Scientist: A phenylalanine sits amid the charged residues of this target's first helix. The protein is an ArsR family transcriptional regulator from Aminobacter, and the binder is a nanobody, numbered sequentially.

Target: MSEIHDAMFRALSDPTRRGLFERLCREGDTTVVGLLSGAGVSQPVVSRHLKVLKSAGLVRDRHEGRYTYYSAERAALRTLVDWTSEMSGFWNDRFDDLDNLLRRMDQ

Starting binder: QVQLVESGGGLVQPGGSLRLSCAASRSLSDFFISGWYRQAPGKERESVASHFLGGILNYADSVKGRFTISRDNAKNTVYLQMNSLKPEDTAVYYCTTLDFARRRFSWGQGTQVTVSS

The two are predicted to dock like this:
């Protein structure tokens, strides 16, 4: 449907990126170094994942002194949540239509 | 292919409580949506409670304050705690998921909840 919704789905298709996003939702503002604890990957990999999430509008960064803090943009995810909830609310026998739409967005 | 198995339904008096369980065959972190729908006789299926990625929860207005959705990631299980049950909560309750990889809704078999004196 929307390029914005497709970008968010693509950004969250990677399990590591999903985990980082969920941590930001739970823990609030965090630095790249702070996210390394328990990440299971190197700092450059965390930074790359955060850039992908930022490009999809799912996180924002904020510079404070020497540090860059990342936080989740739950409002952006909320639009995807609302969209899928609205579509699901109409689909008793029409889940195939929603499923087909989501598959086309994967291209 | 995700398999969803609901349990915990039954007959209960008004004001009573039930806890529904949905065991998934895959990690709950695979799903953008994990939730519960219900269908009463002669009515269309309606959303009851949904857990979205990032901890975003949606509830139908008719169940707010009475129902609570939760998850146990270690057991790949989604729960619906239903308190202060009313006759209008009588329905078949379905567990549903939407995963990131397949972008496909999956449904369980449903579990009957009947609230009657």
């Amino acid at each position: 449907m929307s390029e914005i919704h497709d970008a968010m789905f693509r950004a969250l298709s990677d399990p590591t990126r999903r985990g980082l996003f969920e941590r930001l939702c739970r823990e609030g503002d965090t630095t790249v170094v702070g996210l390394l604890s328990g990440a299971g990957v190197s700092q450059p990999v965390v930074s790359r994942h955060l850039k992908v999430l930022k490009s999809a509008g799912l996180v924002r960064d904020r510079h404070e002194g020497r540090y860059t803090y990342y936080s989740a943009e739950r409002a952006a995810l909320r639009t995807l949540v609302d969209w899928t909830s609205e579509m699901s609310g109409f689909w008793n026998d029409r889940f195939d239509d929603l499923d087909n739409l989501l598959r086309r967005m994967d291209q | 292919q995700v398999q969803l198995v609901e349990s915990g339904g039954g007959l209960v008096q008004p004001g009573g409580s039930l806890r529904l369980s949905c065991a998934a065959s895959r990690s709950l972190s695979d799903f953008f949506i994990s939730g519960w729908y219900r269908q009463a006789p002669g009515k269309e299926r309606e959303s009851v409670a949904s857990h979205f990625l990032g901890g975003i929860l949606n509830y139908a207005d008719s169940v707010k304050g009475r129902f609570t959705i939760s998850r146990d990631n270690a057991k790949n299980t989604v729960y619906l705690q239903m308190n202060s049950l009313k006759p209008e909560d009588t329905a078949v309750y379905y567990c549903t998921t939407l995963d990131f990889a397949r972008r496909r809704f999956s449904w369980g078999q449903g579990t009957q909840v009947t609230v009657s004196s």

Colleague: That residue is the target's Phe9. Every structure and outcome here is computed, with nothing measured. Substitutions are in the binder, and the partners they touch belong to the target.

Scientist: Leu53 in CDR2 rests on Leu12, Phe21 and Glu22, while Phe105 in CDR3 grazes Ser88. Do Leu53Tyr and Phe105Thr make a better binder?

Colleague: No, a worse one is predicted, with no reliable pose. Tyrosine may crowd that helical patch, but either substitution could be responsible.

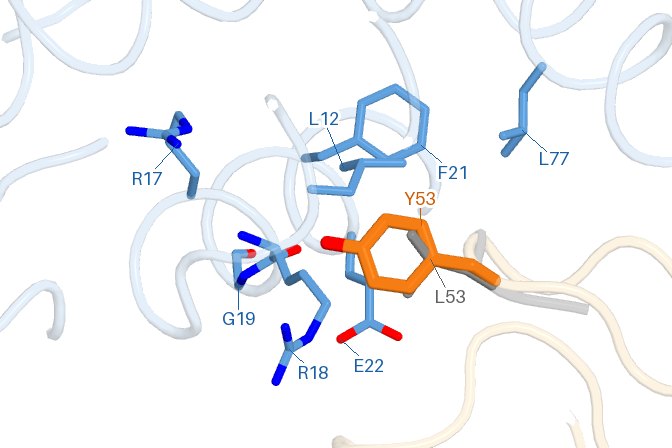
Leu53Tyr overlaid on the earlier pose near Leu12, Phe21 and Glu22, with old side chains gray, new ones orange and target residues blue. Here and below, any dashes link polar atoms that lie close in one sampled model; some don't hold up in repeat predictions, and the text doesn't count them.

Scientist: Phe32 in CDR1 contacts Phe9, Leu77, Leu80, Val81 and Thr84. Ile56 touches Leu77 and Val81; Arg104 has no steady partner. Any penalty from Phe32Tyr, Ile56Glu and Arg104Ser?

Colleague: Yes, a predicted penalty, and placement becomes uncertain. A hydroxyl and a carboxylate probably suit this greasy surface poorly.

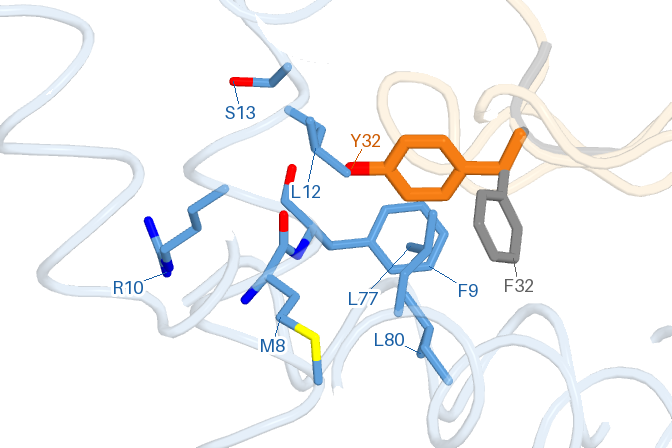
Phe32Tyr overlaid on the earlier pose near Phe9, Leu77 and Leu80.

Scientist: Asp30 forms a salt bridge with Arg18, and Phe100 lies against Phe9, Leu12 and Arg18. Asp30Val, Ile56Val and Phe100Met: gain, loss or wash?

Colleague: A computed loss, without a dependable pose. Removing a charge and a flat ring while trimming the binder's Ile56 may leave too little grip.

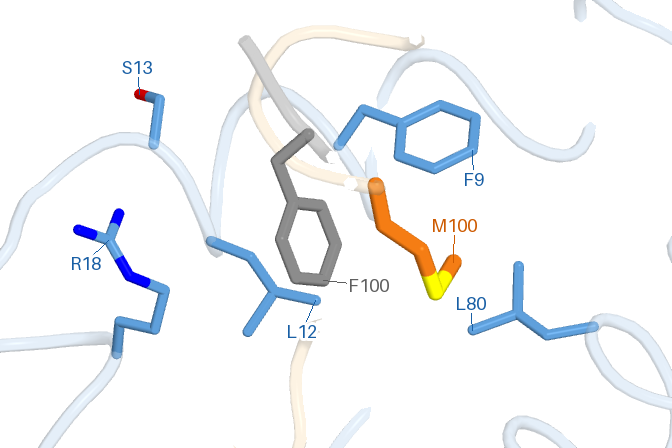
Phe100Met near Phe9, Leu12 and Arg18.

Scientist: Asn58 hydrogen-bonds to Arg78 and Ser85. Will the target be bound less tightly after Asn58Gln and Phe32Asn?

Colleague: Yes, less tightly in the prediction, with no clear docking. A small amide is probably a poor replacement for the binder's Phe32.

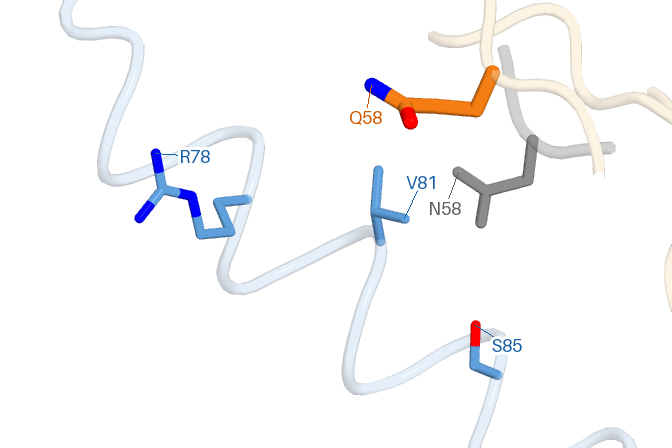
Asn58Gln near Arg78, Val81 and Ser85.

Scientist: Arg103 pairs with Asp6 and leans on Phe9. Is Arg103Ile, with Asn58Asp and Phe100Tyr, likely to strengthen binding?

Colleague: No, it is expected to weaken it, and the pose is unresolved. Isoleucine cannot make that salt bridge, which may contribute.

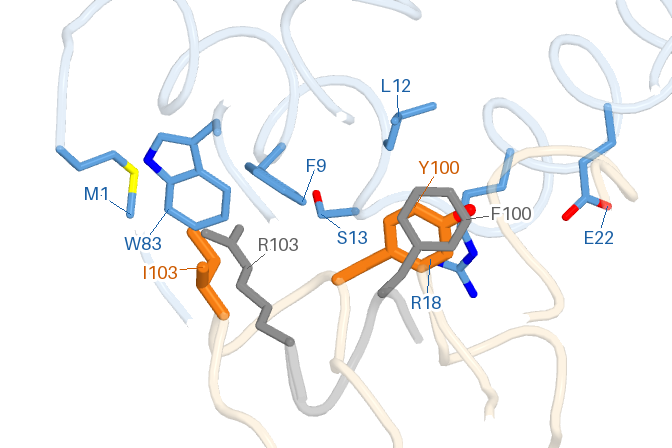
Phe100Tyr and Arg103Ile near Met1, Phe9 and Arg18.

Scientist: Ser29 has a backbone hydrogen bond with Arg18. Do Ser29Arg and Phe32Trp improve the binder?

Colleague: No, it is modelled as worse, with no trustworthy placement. The new arginine might repel the target's Arg18, or tryptophan might be too bulky.

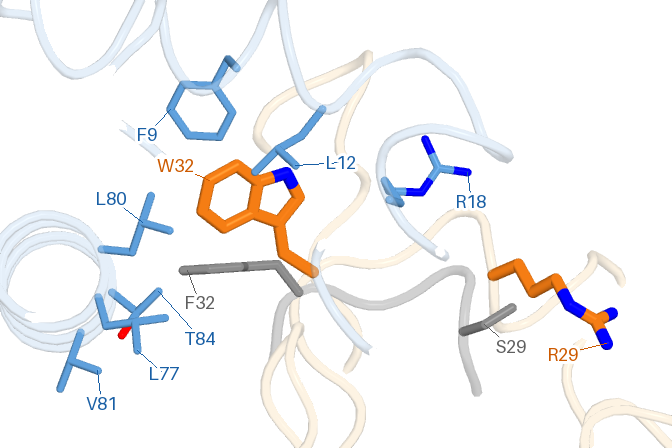
Phe32Trp and Ser29Arg near Phe9, Arg18 and Leu80.

Scientist: Gly54 only brushes Glu22, Cys25 and Arg74. Any penalty from Gly54Leu with Asn58Lys, which replaces the partner of Arg78 and Ser85?

Colleague: None; the prediction is a bonus, making this the running best. In a shifted pose, Leu54 packs against Glu22, Cys25 and Leu77, plausibly filling space glycine leaves empty. Lys58 contacts Val81 and Ser85 and pairs with Asp82, despite Arg78's like charge nearby. Either could help, even though the binder's Asp30 loses its salt bridge.

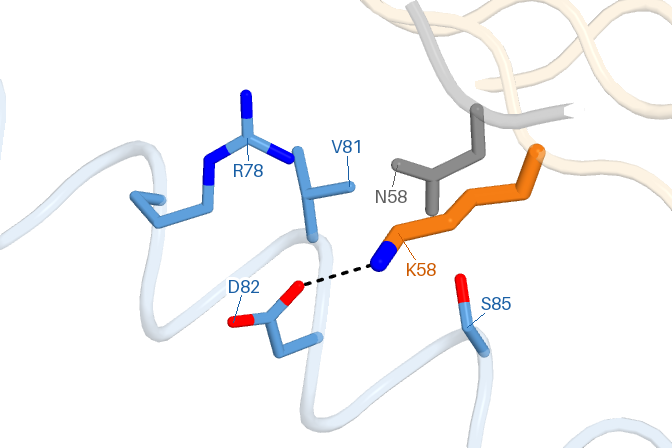
Asn58Lys near Arg78, Val81, Asp82 and Ser85.

Scientist: Leu57 has no steady partner, and Ala101 skims Ser13. Quick check on Leu57Thr and Ala101Asp: gain, loss or wash?

Colleague: A large predicted loss, with no credible pose. Such sparse contacts don't explain it.

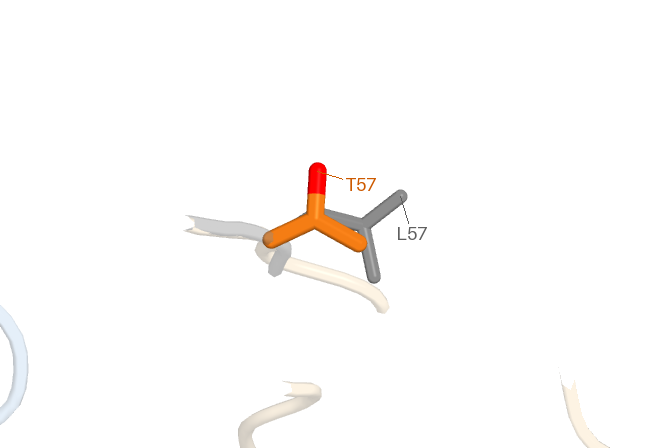
Leu57Thr overlaid on the earlier pose, with no target residue close enough to draw.

Scientist: Phe32 now touches Phe9, Leu80, Val81 and Thr84, and Phe100 touches Leu12 and Arg18. Is the target held less tightly after Phe32Val and Phe100Thr?

Colleague: Yes, far less tightly by prediction, and docking is uncertain. Short, branched side chains probably cannot cover what the rings do.

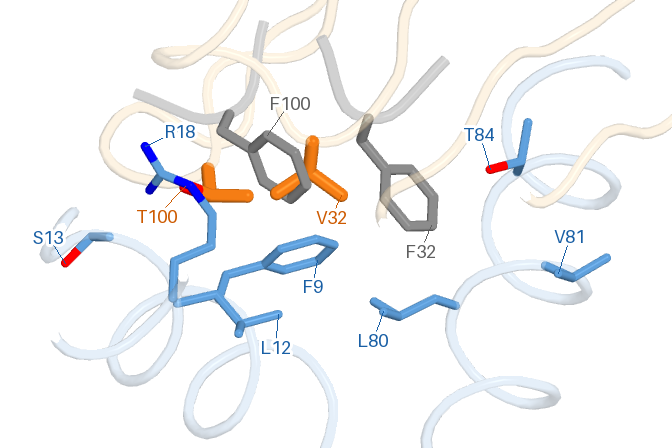
Phe100Thr and Phe32Val near Phe9, Leu12 and Val81.

Scientist: The binder's Leu98 sits against Phe9. Is Leu98Trp with Phe32Tyr likely to strengthen binding?

Colleague: No, it is expected to weaken it greatly, leaving no reliable pose. Enlarging both may overcrowd the target's Phe9.

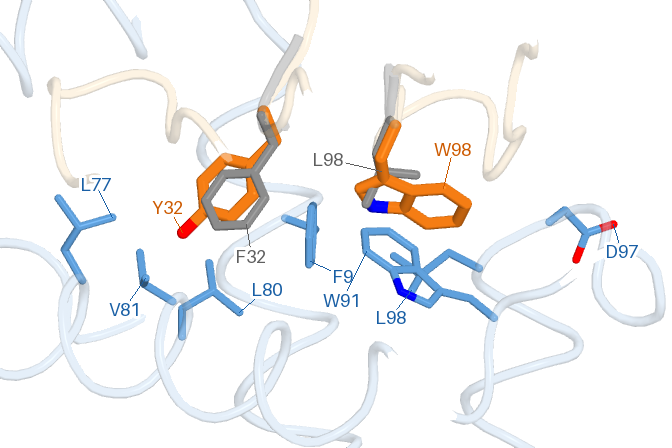
Phe32Tyr and Leu98Trp overlaid on the earlier pose near Phe9, Leu80 and Trp91.

Scientist: Leu53 now contacts Arg18, Phe21 and Glu22; Ile56 still meets Leu77 and Val81. Do Leu53Trp and Ile56Tyr make a better binder?

Colleague: No, a worse one in the model. The pose shifts: Trp53 touches Phe21 and Leu77 and hydrogen-bonds to Glu22, while Tyr56 meets Asp97. The binder's Asp30 regains its salt bridge, but Lys58 loses its own and Leu54 leaves Cys25. The bulky rings may displace useful contacts.

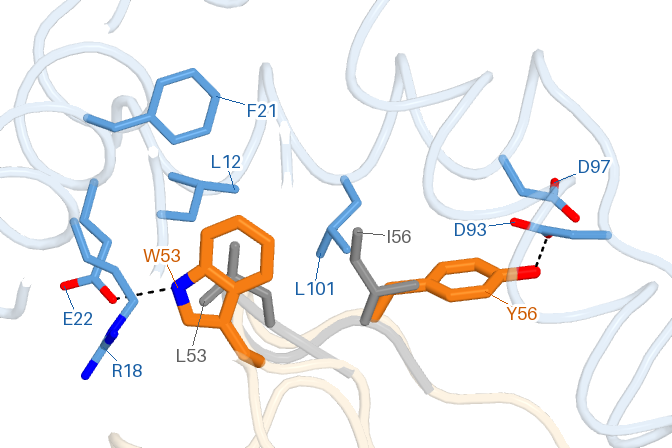
Leu53Trp and Ile56Tyr near Phe21, Glu22 and Asp97, with the old binder overlaid on the new pose.

Scientist: Ser29 keeps its bond to Arg18, and Leu54 covers Glu22, Cys25 and Leu77. Phe105 now touches the target's Trp91, Asp97, Leu98 and Leu101. Any penalty from Ser29Asn, Leu54Glu and Phe105Asp?

Colleague: Yes, a heavy computed penalty, with no settled placement. Two acids replace hydrophobic groups, and each could face repulsion, from the target's Glu22 and Asp97 respectively.

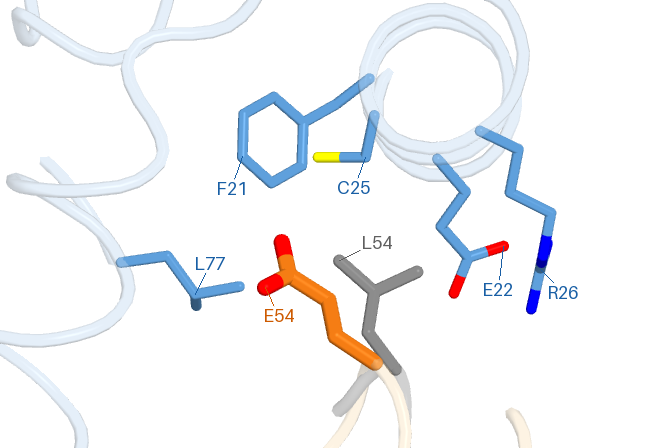
Leu54Glu overlaid on the earlier pose near Glu22, Cys25 and Leu77.

Scientist: Ile33 contacts Thr84 and Trp91; Gly55 and Leu57 have no steady partners. Ile33Phe, Gly55Asn and Leu57Thr: gain, loss or wash?

Colleague: A predicted gain, and the new running best. Phe33 lies on Thr84 and Ser88, while Asn55 and Thr57 stay unengaged. The pose shifts, costing Lys58 its Asp82 bridge but bringing the binder's Leu98 and Phe105 onto Thr84. Better packing along that helix may explain it, though no substitution is isolated. The return of Leu57Thr also casts suspicion on Ala101Asp in the earlier loss.

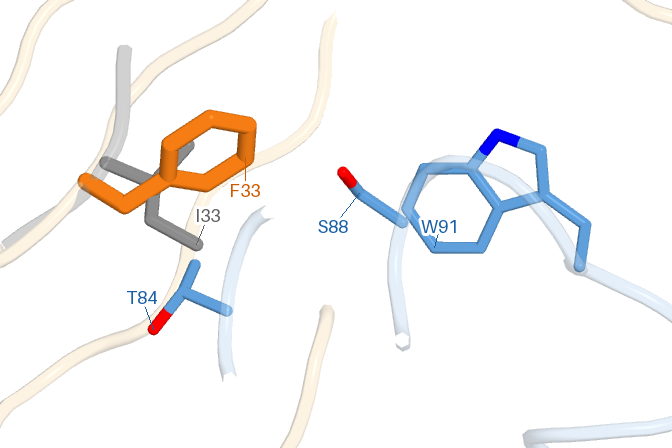
Ile33Phe near Thr84, Ser88 and Trp91.

Scientist: Phe100 now touches Phe9, Leu12, Ser13 and Arg18, and Phe105 covers Thr84, Met87 and Ser88. Will binding be looser after Phe100Trp and Phe105Ser?

Colleague: Yes, much looser in the prediction. Trp100 keeps the same partners, but Ser105 holds none steadily, and the binder's Phe32 and Leu98 lose Val81 and Thr84 respectively. The missing ring at 105 is the likelier cause.

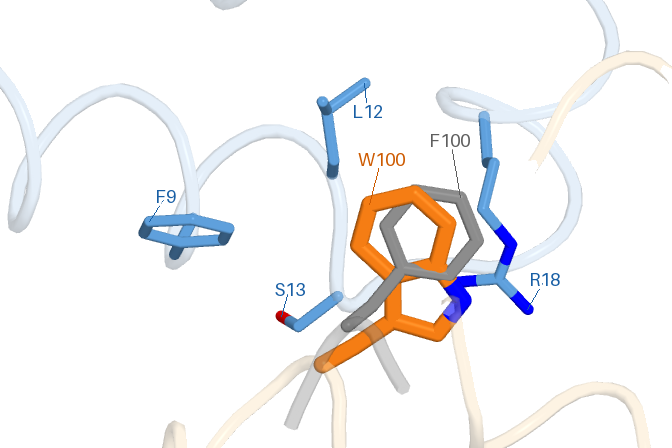
Phe100Trp near Phe9, Leu12, Ser13 and Arg18.

Scientist: Phe32 again has all its starting partners, while Ile56 only grazes Leu77 and Val81. Are Phe32Glu, Ile56Leu and Phe105Trp likely to strengthen binding?

Colleague: No, they are expected to weaken it sharply, with no convincing pose. Burying a glutamate in that hydrophobic patch is probably costly.

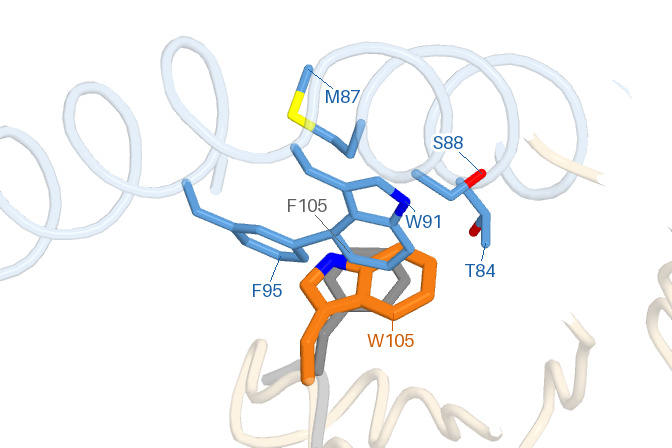
Phe105Trp overlaid on the earlier pose near Thr84, Met87 and Ser88.

Scientist: Leu53 keeps its partners, Leu54 also reaches Arg26, and Arg103 contacts Met1, Asp6 and Phe9. Do Leu53Ile, Leu54Gly and Arg103Gly improve the binder?

Colleague: No, it is modelled as far worse, and placement is unreliable. The glycines give up packing and a salt bridge, and may loosen both loops.

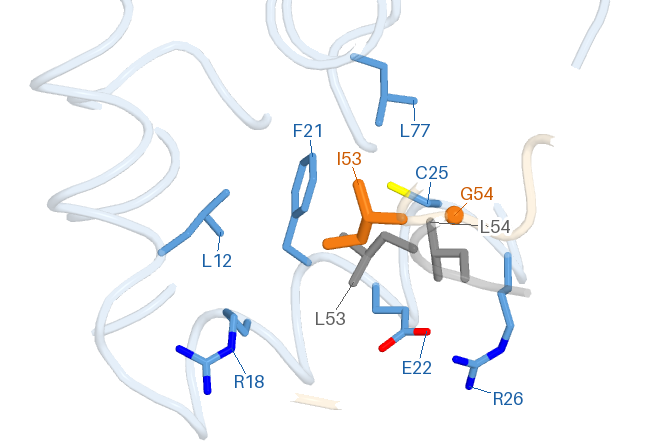
Leu53Ile and Leu54Gly near Phe21, Glu22 and Cys25.

Scientist: The binder's Leu98 touches Phe9 and Thr84; Arg102 has no steady partner. Any penalty from Leu98Phe and Arg102Ser?

Colleague: None; a bonus is predicted, so this becomes the running best. Phe98 nestles against Met1, Phe9 and Trp83, while Ser102 stays unengaged. Aromatic packing is a plausible reason, though shedding the arginine could contribute. The earlier tryptophan at 98 is larger and comes with Phe32Tyr, so it is no clean comparison.

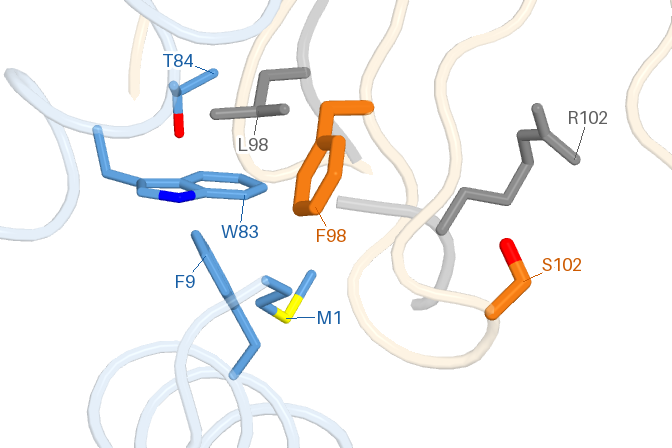
Leu98Phe and Arg102Ser near Met1, Phe9, Trp83 and Thr84.

Scientist: Phe52 rests on Val81, Thr84 and Phe95. Phe52Leu with Phe98Asp: gain, loss or wash?

Colleague: A large computed loss, without a dependable pose. Aspartate probably suits the target's Phe9 and Trp83 badly, and the smaller leucine may add to the cost.

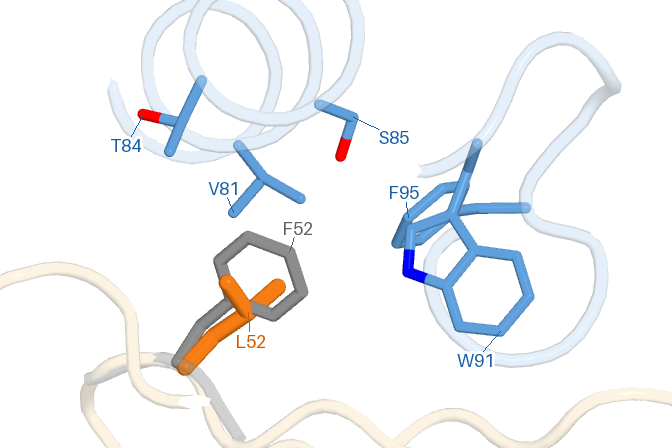
Phe52Leu overlaid on the earlier pose near Val81, Thr84 and Phe95.

Scientist: Which design is best overall?

Colleague: The one carrying Ile33Phe, Gly54Leu, Gly55Asn, Leu57Thr, Asn58Lys, Leu98Phe and Arg102Ser. It is predicted to bind far better than the start, with a confident interface.

Final binder: QVQLVESGGGLVQPGGSLRLSCAASRSLSDFFFSGWYRQAPGKERESVASHFLLNITKYADSVKGRFTISRDNAKNTVYLQMNSLKPEDTAVYYCTTFDFASRRFSWGQGTQVTVSS

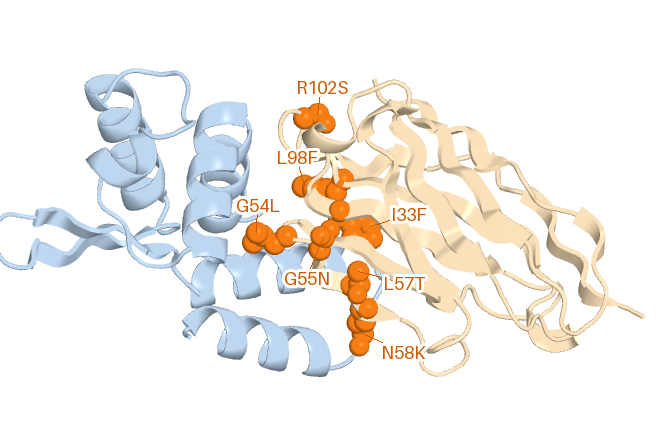
The final complex, target pale blue and binder pale orange, with side chains that differ from the start as orange spheres.

Scientist: What does this target want from a binder?

Colleague: The predictions favor broad hydrophobic coverage. Binder phenylalanines at 32, 98 and 100 surround the target's Phe9, those at 33, 52 and 105 gather on Thr84, and leucines at 53 and 54 cover the helix from Arg18 to Arg26. The binder's Tyr37 meets Phe90, and its Ser47 and Ser50 meet Trp91. Long positive side chains suit the target's acids: Arg103 pairs with Asp6, and Lys58 ends up paired with Asp93.

Since substitutions come in groups, individual preferences remain inferences. Still, the predictions argue against acids on the hydrophobic patches, stripping away packed side chains, and larger rings at binder positions 32 and 53. Every variant that replaces the binder's Phe32 or Phe100 is predicted to fare worse.